User: An exposed phenylalanine sits on a strand of my target, a TonB family protein from Pseudomonadota. How does this nanobody meet it?

Target: MSARVIANVMPELPESLRDKPLEATVVVRFAIAADGNATATLIQATPDPRINQWLLGVFKHWRFFPALRDNAPVASTLEIRQPVSVQ

Starting nanobody: QVQLQESGGGLVQAGGSLRLSCVASGRTSDDYRDVWFRQAPGKERKFVAAIYDRATQYAESVKGRFTISRDNAKNTVHLQMNSLKPEDTAVYYCHSRDFGTGRDYWGKGTQVTVSS

Predicted complex (target, then binder):
Amino acid sequence: MSARVIANVMPELPESLRDKPLEATVVVRFAIAADGNATATLIQATPDPRINQWLLGVFKHWRFFPALRDNAPVASTLEIRQPVSVQ
Amino acid sequence: QVQLQESGGGLVQAGGSLRLSCVASGRTSDDYRDVWFRQAPGKERKFVAAIYDRATQYAESVKGRFTISRDNAKNTVHLQMNSLKPEDTAVYYCHSRDFGTGRDYWGKGTQVTVSS
């Protein structure tokens, strides 16, 4: 059974980061340990490093069920495409 | 300090039902994942079911027979076990991961014995 996203809140981008329009899709890789703890890496980032730093902070609060093998939790990775829009 | 206490284990005939409870005390945050594990004699500890918020996950061997639920008002996680089989015989442990502190907590376990 593959790992599953169980919480994925995307807050509104702070006002200070909305000074330029942007349409991008980030690709985030989550390394999900057997205990469900996850670490996020942006393997495809936005062109704005400030938004990238903010996104990593957001992804720290995402929650997962780990993958299962033979009814035991195992480490795995999950890649997610997340759209980002600033108007 | 979080402490977990299981209850509701016992002896039951095959086809019967039991309801396990895991009461938590000392919680300081609401960002927990709660898990039931079980360990049969001479075997490794195995995953049974997990709950986070309203999301649930089950081992394939118990899906459709067991239901995990949480009562936040009582800080209690339940495992409703229906259609019990002798292979469900084990010590059942509750586990909680506090994402705010990164700490894991374990109960002492409750014995479930399913007779044929």

Expert: The structures and binding effects here all come from computation rather than measurement, and numbering is sequential along each chain. That ring, target Phe65, is surrounded by the nanobody's Arg33, Ala50, Tyr52, Ala55 and Gln57. Nearby, binder Asp31 forms a salt bridge with target Arg63, and binder Arg97 forms one with target Asp35.

User: What does p.Ala55Asn do in CDR2?

Expert: It is predicted to be very harmful. Ala55 nestles against target Ile6 and Phe65, whereas with asparagine no reliable binding mode emerges. A larger, polar group probably fits poorly against these hydrophobic side chains.

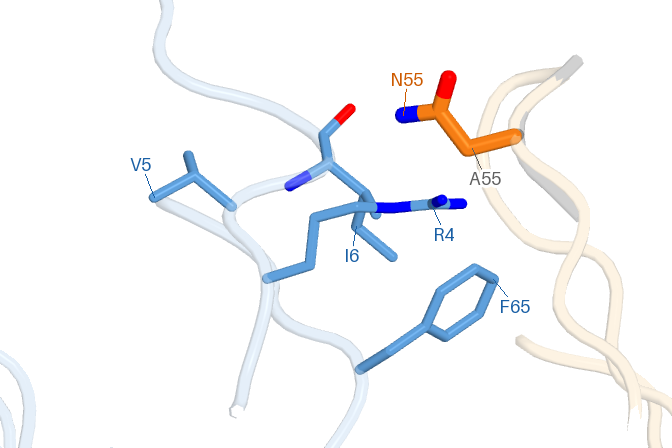
p.Ala55Asn overlaid on the earlier pose near target Ile6 and Phe65, with the old side chain gray, the new one orange and target residues blue. Each close-up shows one of several predicted models, with close polar atoms joined by dashes; the description keeps to bonds found in a majority of the models.

User: And p.Arg97Lys, in CDR3?

Expert: This design scores above the start and becomes the best design so far. Lysine keeps the salt bridge to target Asp35 but gives up arginine's contact with Asn37, while binder Arg33 gains one with target Pro66. The compact amine may suit the aspartate better.

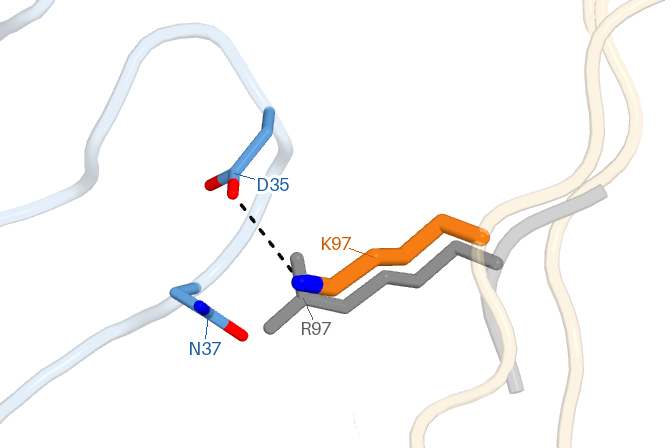
p.Arg97Lys beside target Asp35 and Asn37.

User: With Lys97 in place, how does p.Gln57Trp fare?

Expert: It is computed to be unfavorable. This CDR2 position trades target Met1 and Phe65 for Arg4 and Ile6, and the nanobody shifts. New contacts form, including a hydrogen bond from binder Arg33 to the target's Phe64 backbone, but Tyr52 leaves target Phe65, Ala55 leaves Ile6 and Arg33 leaves Pro66. The bulky ring seems to unsettle its neighbors.

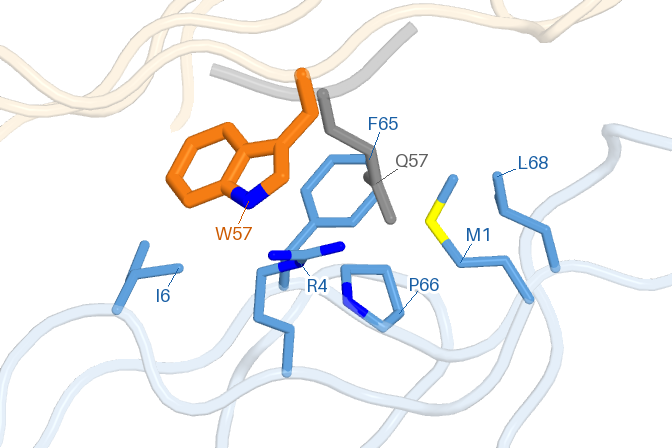
p.Gln57Trp among target Met1, Arg4, Ile6 and Phe65.

User: What about p.Tyr58Phe, next door?

Expert: The mutation is predicted to be neutral and is not kept. Either ring only grazes target Met1, so the hydroxyl appears to contribute little.

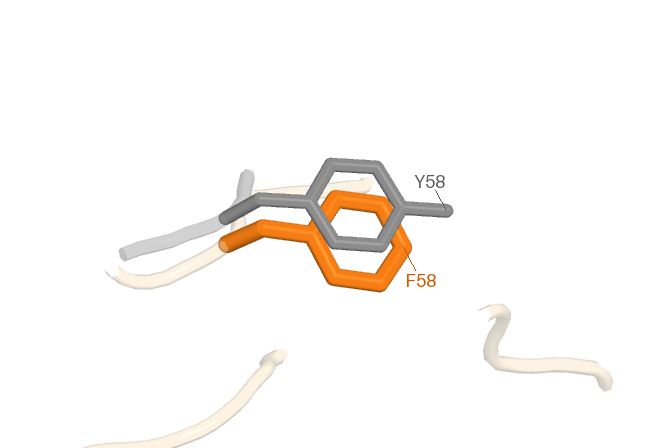
p.Tyr58Phe, with no target residue close enough to be drawn.

User: How does p.Gln57Arg compare?

Expert: It gives a better predicted binder, now the best design so far. Like glutamine, arginine lies against target Met1 and Phe65, and it adds hydrogen bonds to the backbone of Ser2 and Pro66. These apparently outweigh the nearby positive charge of target Arg4 and the loss of binder Arg33's contact with Pro66.

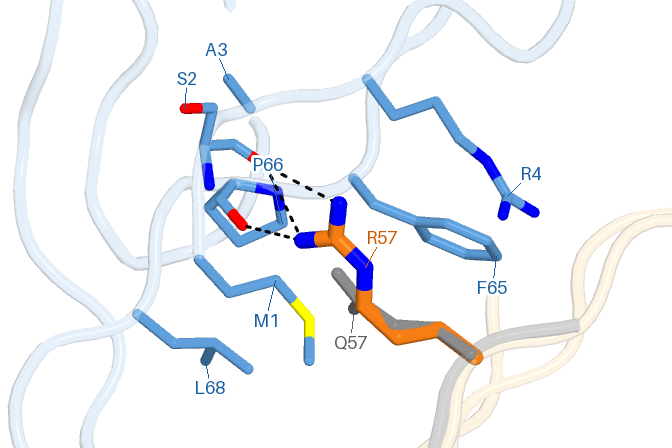
p.Gln57Arg with target Met1, Ser2, Arg4, Phe65 and Pro66.

User: On top of Lys97 and Arg57, what does p.Tyr52Arg do?

Expert: It scores far below the best design so far. Tyr52, in CDR2, spans target Ile6, Arg63 and Phe65, but the arginine design cannot be placed with confidence. A positive charge on a largely hydrophobic patch, beside Arg63, is the likely problem.

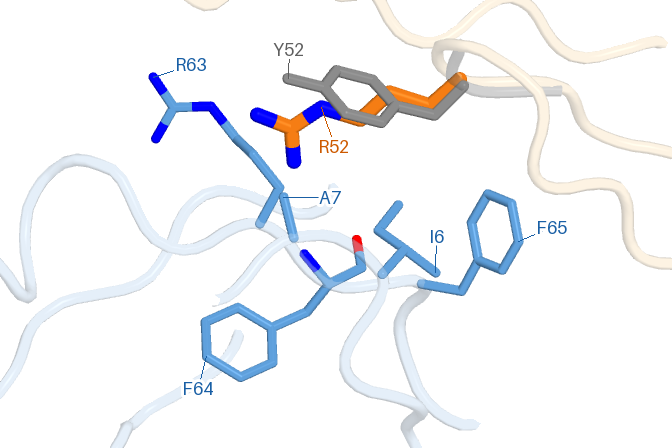
p.Tyr52Arg overlaid on the earlier pose near target Ile6, Arg63 and Phe65.

User: What happens with p.Ala50Val?

Expert: It is predicted to be strongly deleterious. The methyl of this CDR2 alanine rests on target Phe65, and with valine the complex becomes uncertain. There is probably no room for a branched side chain.

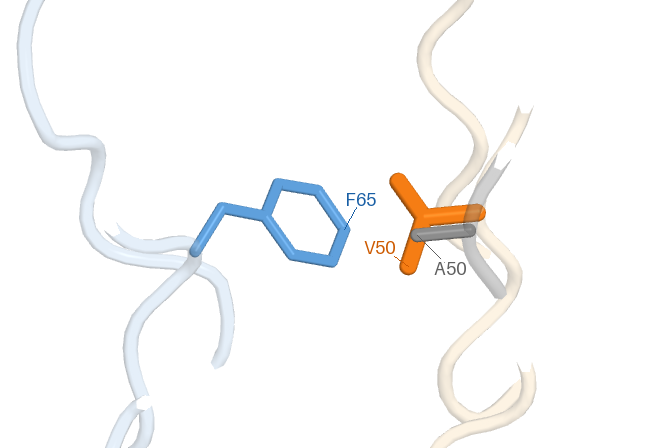
p.Ala50Val next to target Phe65.

User: And p.Ala59Pro, at the end of CDR2?

Expert: That makes a poorer predicted binder. Alanine and proline both just brush target Asn71, so the contacts don't explain it. Proline may strain the nanobody's own backbone.

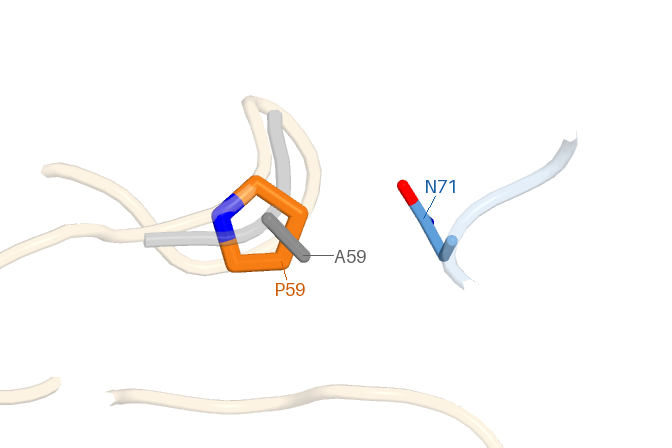
p.Ala59Pro near target Asn71.

User: What is the effect of p.Tyr52Met?

Expert: It is predicted to be harmless, though Tyr52 stays. Methionine holds on to target Ile6 and Arg63 but loses Phe65, while binder Phe99 picks up target Gly36. Considering the arginine result too, this position seems to need an uncharged, hydrophobic side chain, not necessarily a ring.

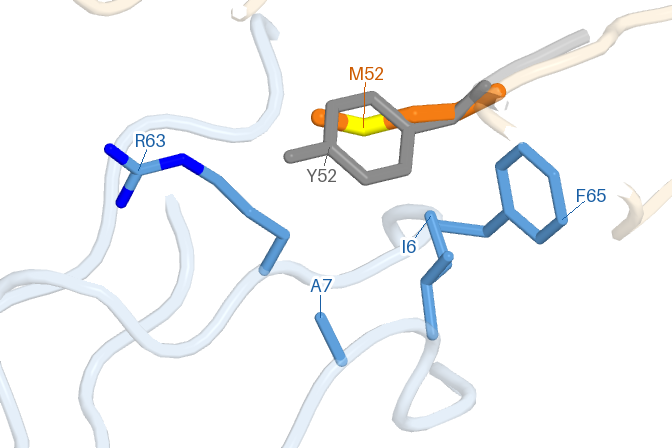
p.Tyr52Met with target Ile6, Arg63 and Phe65.

User: In CDR3, what about p.Phe99Gly?

Expert: The mutation is computed to be highly unfavorable. Phe99 leans on target Arg63, and the glycine design finds no dependable pose. Removing the ring takes away that surface and may also loosen the loop.

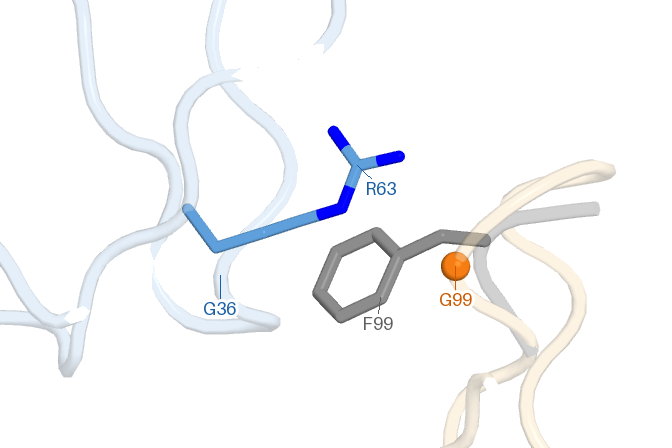
p.Phe99Gly overlaid on the earlier pose near target Gly36 and Arg63.

User: How does p.Thr56Ile do?

Expert: It scores level with the best design so far and is set aside. This CDR2 residue hydrogen-bonds to target Arg4 through its own backbone, which isoleucine does too.

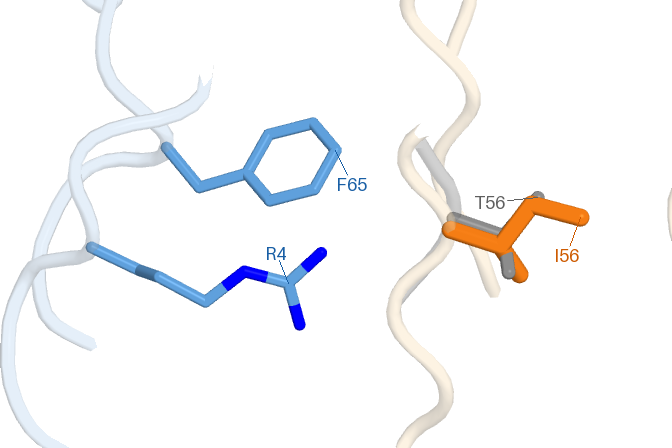
p.Thr56Ile near target Arg4 and Phe65.

User: And p.Ala50Pro?

Expert: The result is a much poorer predicted binder. Where alanine touches target Phe65, proline yields no trustworthy complex. Like valine it adds bulk in what looks like a tight space, and it also removes a backbone NH.

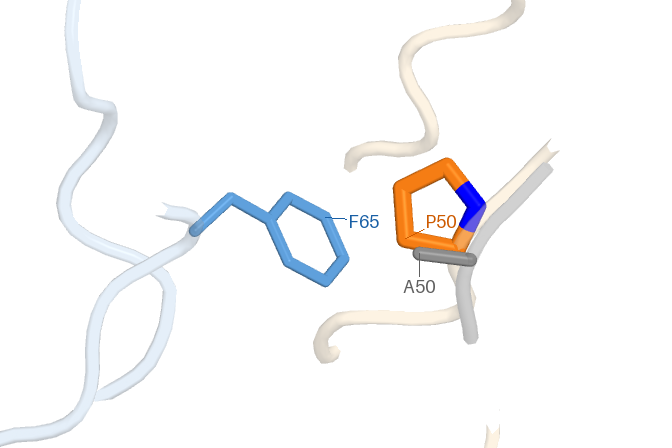
p.Ala50Pro overlaid on the earlier pose beside target Phe65.

User: What does p.Arg33Phe do in CDR1?

Expert: It is predicted to be neutral, so Arg33 remains. Arginine touches target Phe65 and hydrogen-bonds to the Asp35 backbone. Phenylalanine gives up that bond but covers Gly36 and Pro66 as well as Phe65, and binder Phe99 also reaches Gly36. The added packing seems to offset the lost bond.

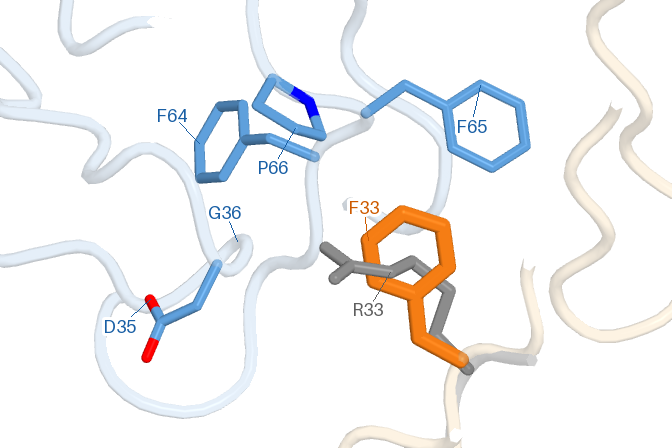
p.Arg33Phe with target Asp35, Gly36, Phe65 and Pro66.

User: How about p.Phe99Asn?

Expert: This design scores below the best design so far. Asparagine still touches target Arg63, but a small amide probably covers the arginine less well than an aromatic face does. That fits the steeper fall with glycine.

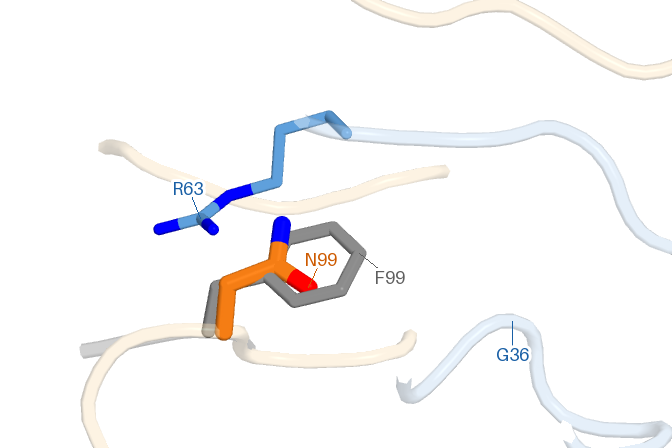
p.Phe99Asn near target Gly36 and Arg63.

User: What follows from p.Arg57Asp?

Expert: It is predicted to be severely harmful, and no convincing pose is found. Although a negative charge might seem to suit target Arg4, aspartate cannot donate arginine's hydrogen bonds to the Ser2 and Pro66 backbone, and it offers little surface to Met1 and Phe65.

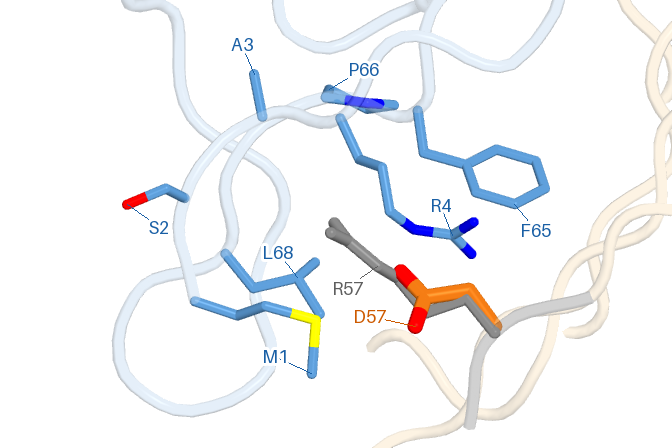
p.Arg57Asp with target Met1, Ser2, Arg4, Phe65 and Pro66.

User: And p.Arg57Met?

Expert: It scores far below the arginine design. Methionine keeps the contacts with target Met1 and Phe65 and removes the like charge near Arg4, but both backbone hydrogen bonds disappear. Taken with glutamine, tryptophan and aspartate, this suggests the position prefers a slender side chain with a hydrogen-bond donor at its tip.

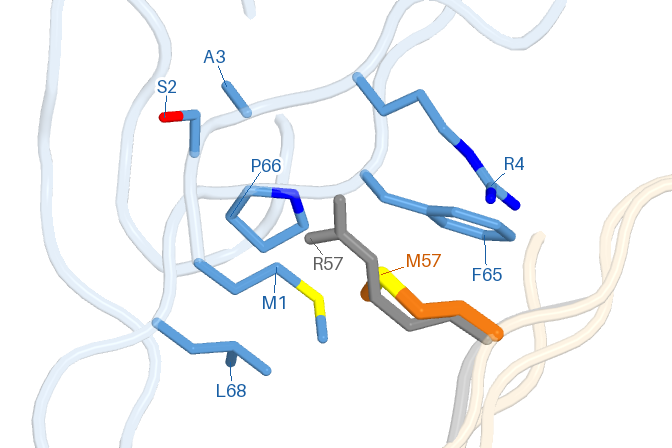
p.Arg57Met with target Met1, Ser2, Arg4, Phe65 and Pro66.

User: What about p.Asp104Asn, in CDR3?

Expert: It is predicted to be beneficial and is carried forward. Asp104 has no consistent target contact in the best design so far, and in the starting design it sits near the like charge of target Asp35. Asparagine rests against Asp35 and hydrogen-bonds to it, plausibly turning a repulsion into an attraction.

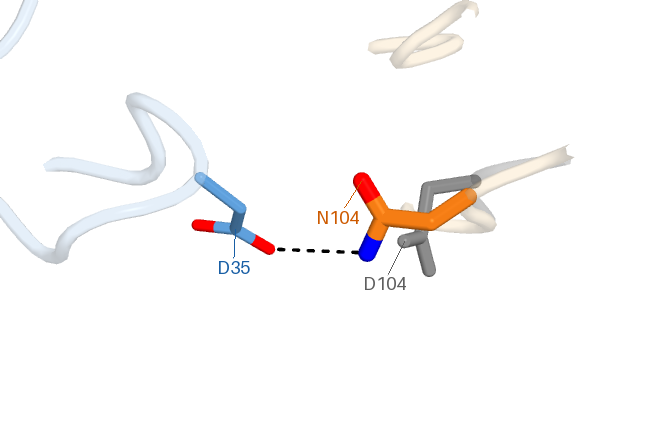
p.Asp104Asn beside target Asp35.

User: Which design is best overall?

Expert: The one combining p.Gln57Arg, p.Arg97Lys and p.Asp104Asn. It scores far above the start, and its interface is predicted with confidence.

Final nanobody: QVQLQESGGGLVQAGGSLRLSCVASGRTSDDYRDVWFRQAPGKERKFVAAIYDRATRYAESVKGRFTISRDNAKNTVHLQMNSLKPEDTAVYYCHSKDFGTGRNYWGKGTQVTVSS

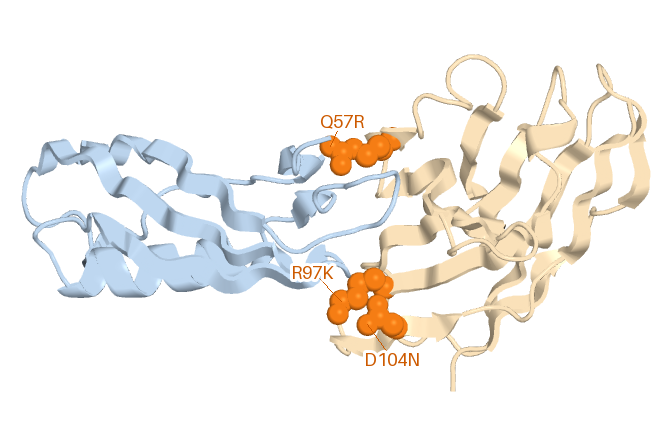
The whole final complex, with the target pale blue, the binder pale orange and the side chains that differ from the start as orange spheres.

User: So what does this target want from a binder?

Expert: The predictions favor a close, hydrophobic fit on target Phe65 and Ile6: small alanines at binder positions 50 and 55, and tyrosine or methionine at 52. At 57 they favor arginine, which reaches the target backbone at Ser2 and Pro66. Target Asp35 is best met by lysine at 97 and a neutral amide at 104, and target Arg63 by an aromatic ring at 99.

The Asp31 salt bridge to target Arg63 and the framework contacts of Phe37, Lys46 and Phe47 with the target loop from Leu68 to Pro73 are present in the final model but untested by mutation. Positions 33, 56 and 58 tolerate the hydrophobic replacements tried.

The predictions argue against extra bulk at 50, a larger polar group at 55, positive charge at 52, an acidic or hydrophobic residue at 57, proline at 59, a small side chain at 99 and negative charge facing target Asp35.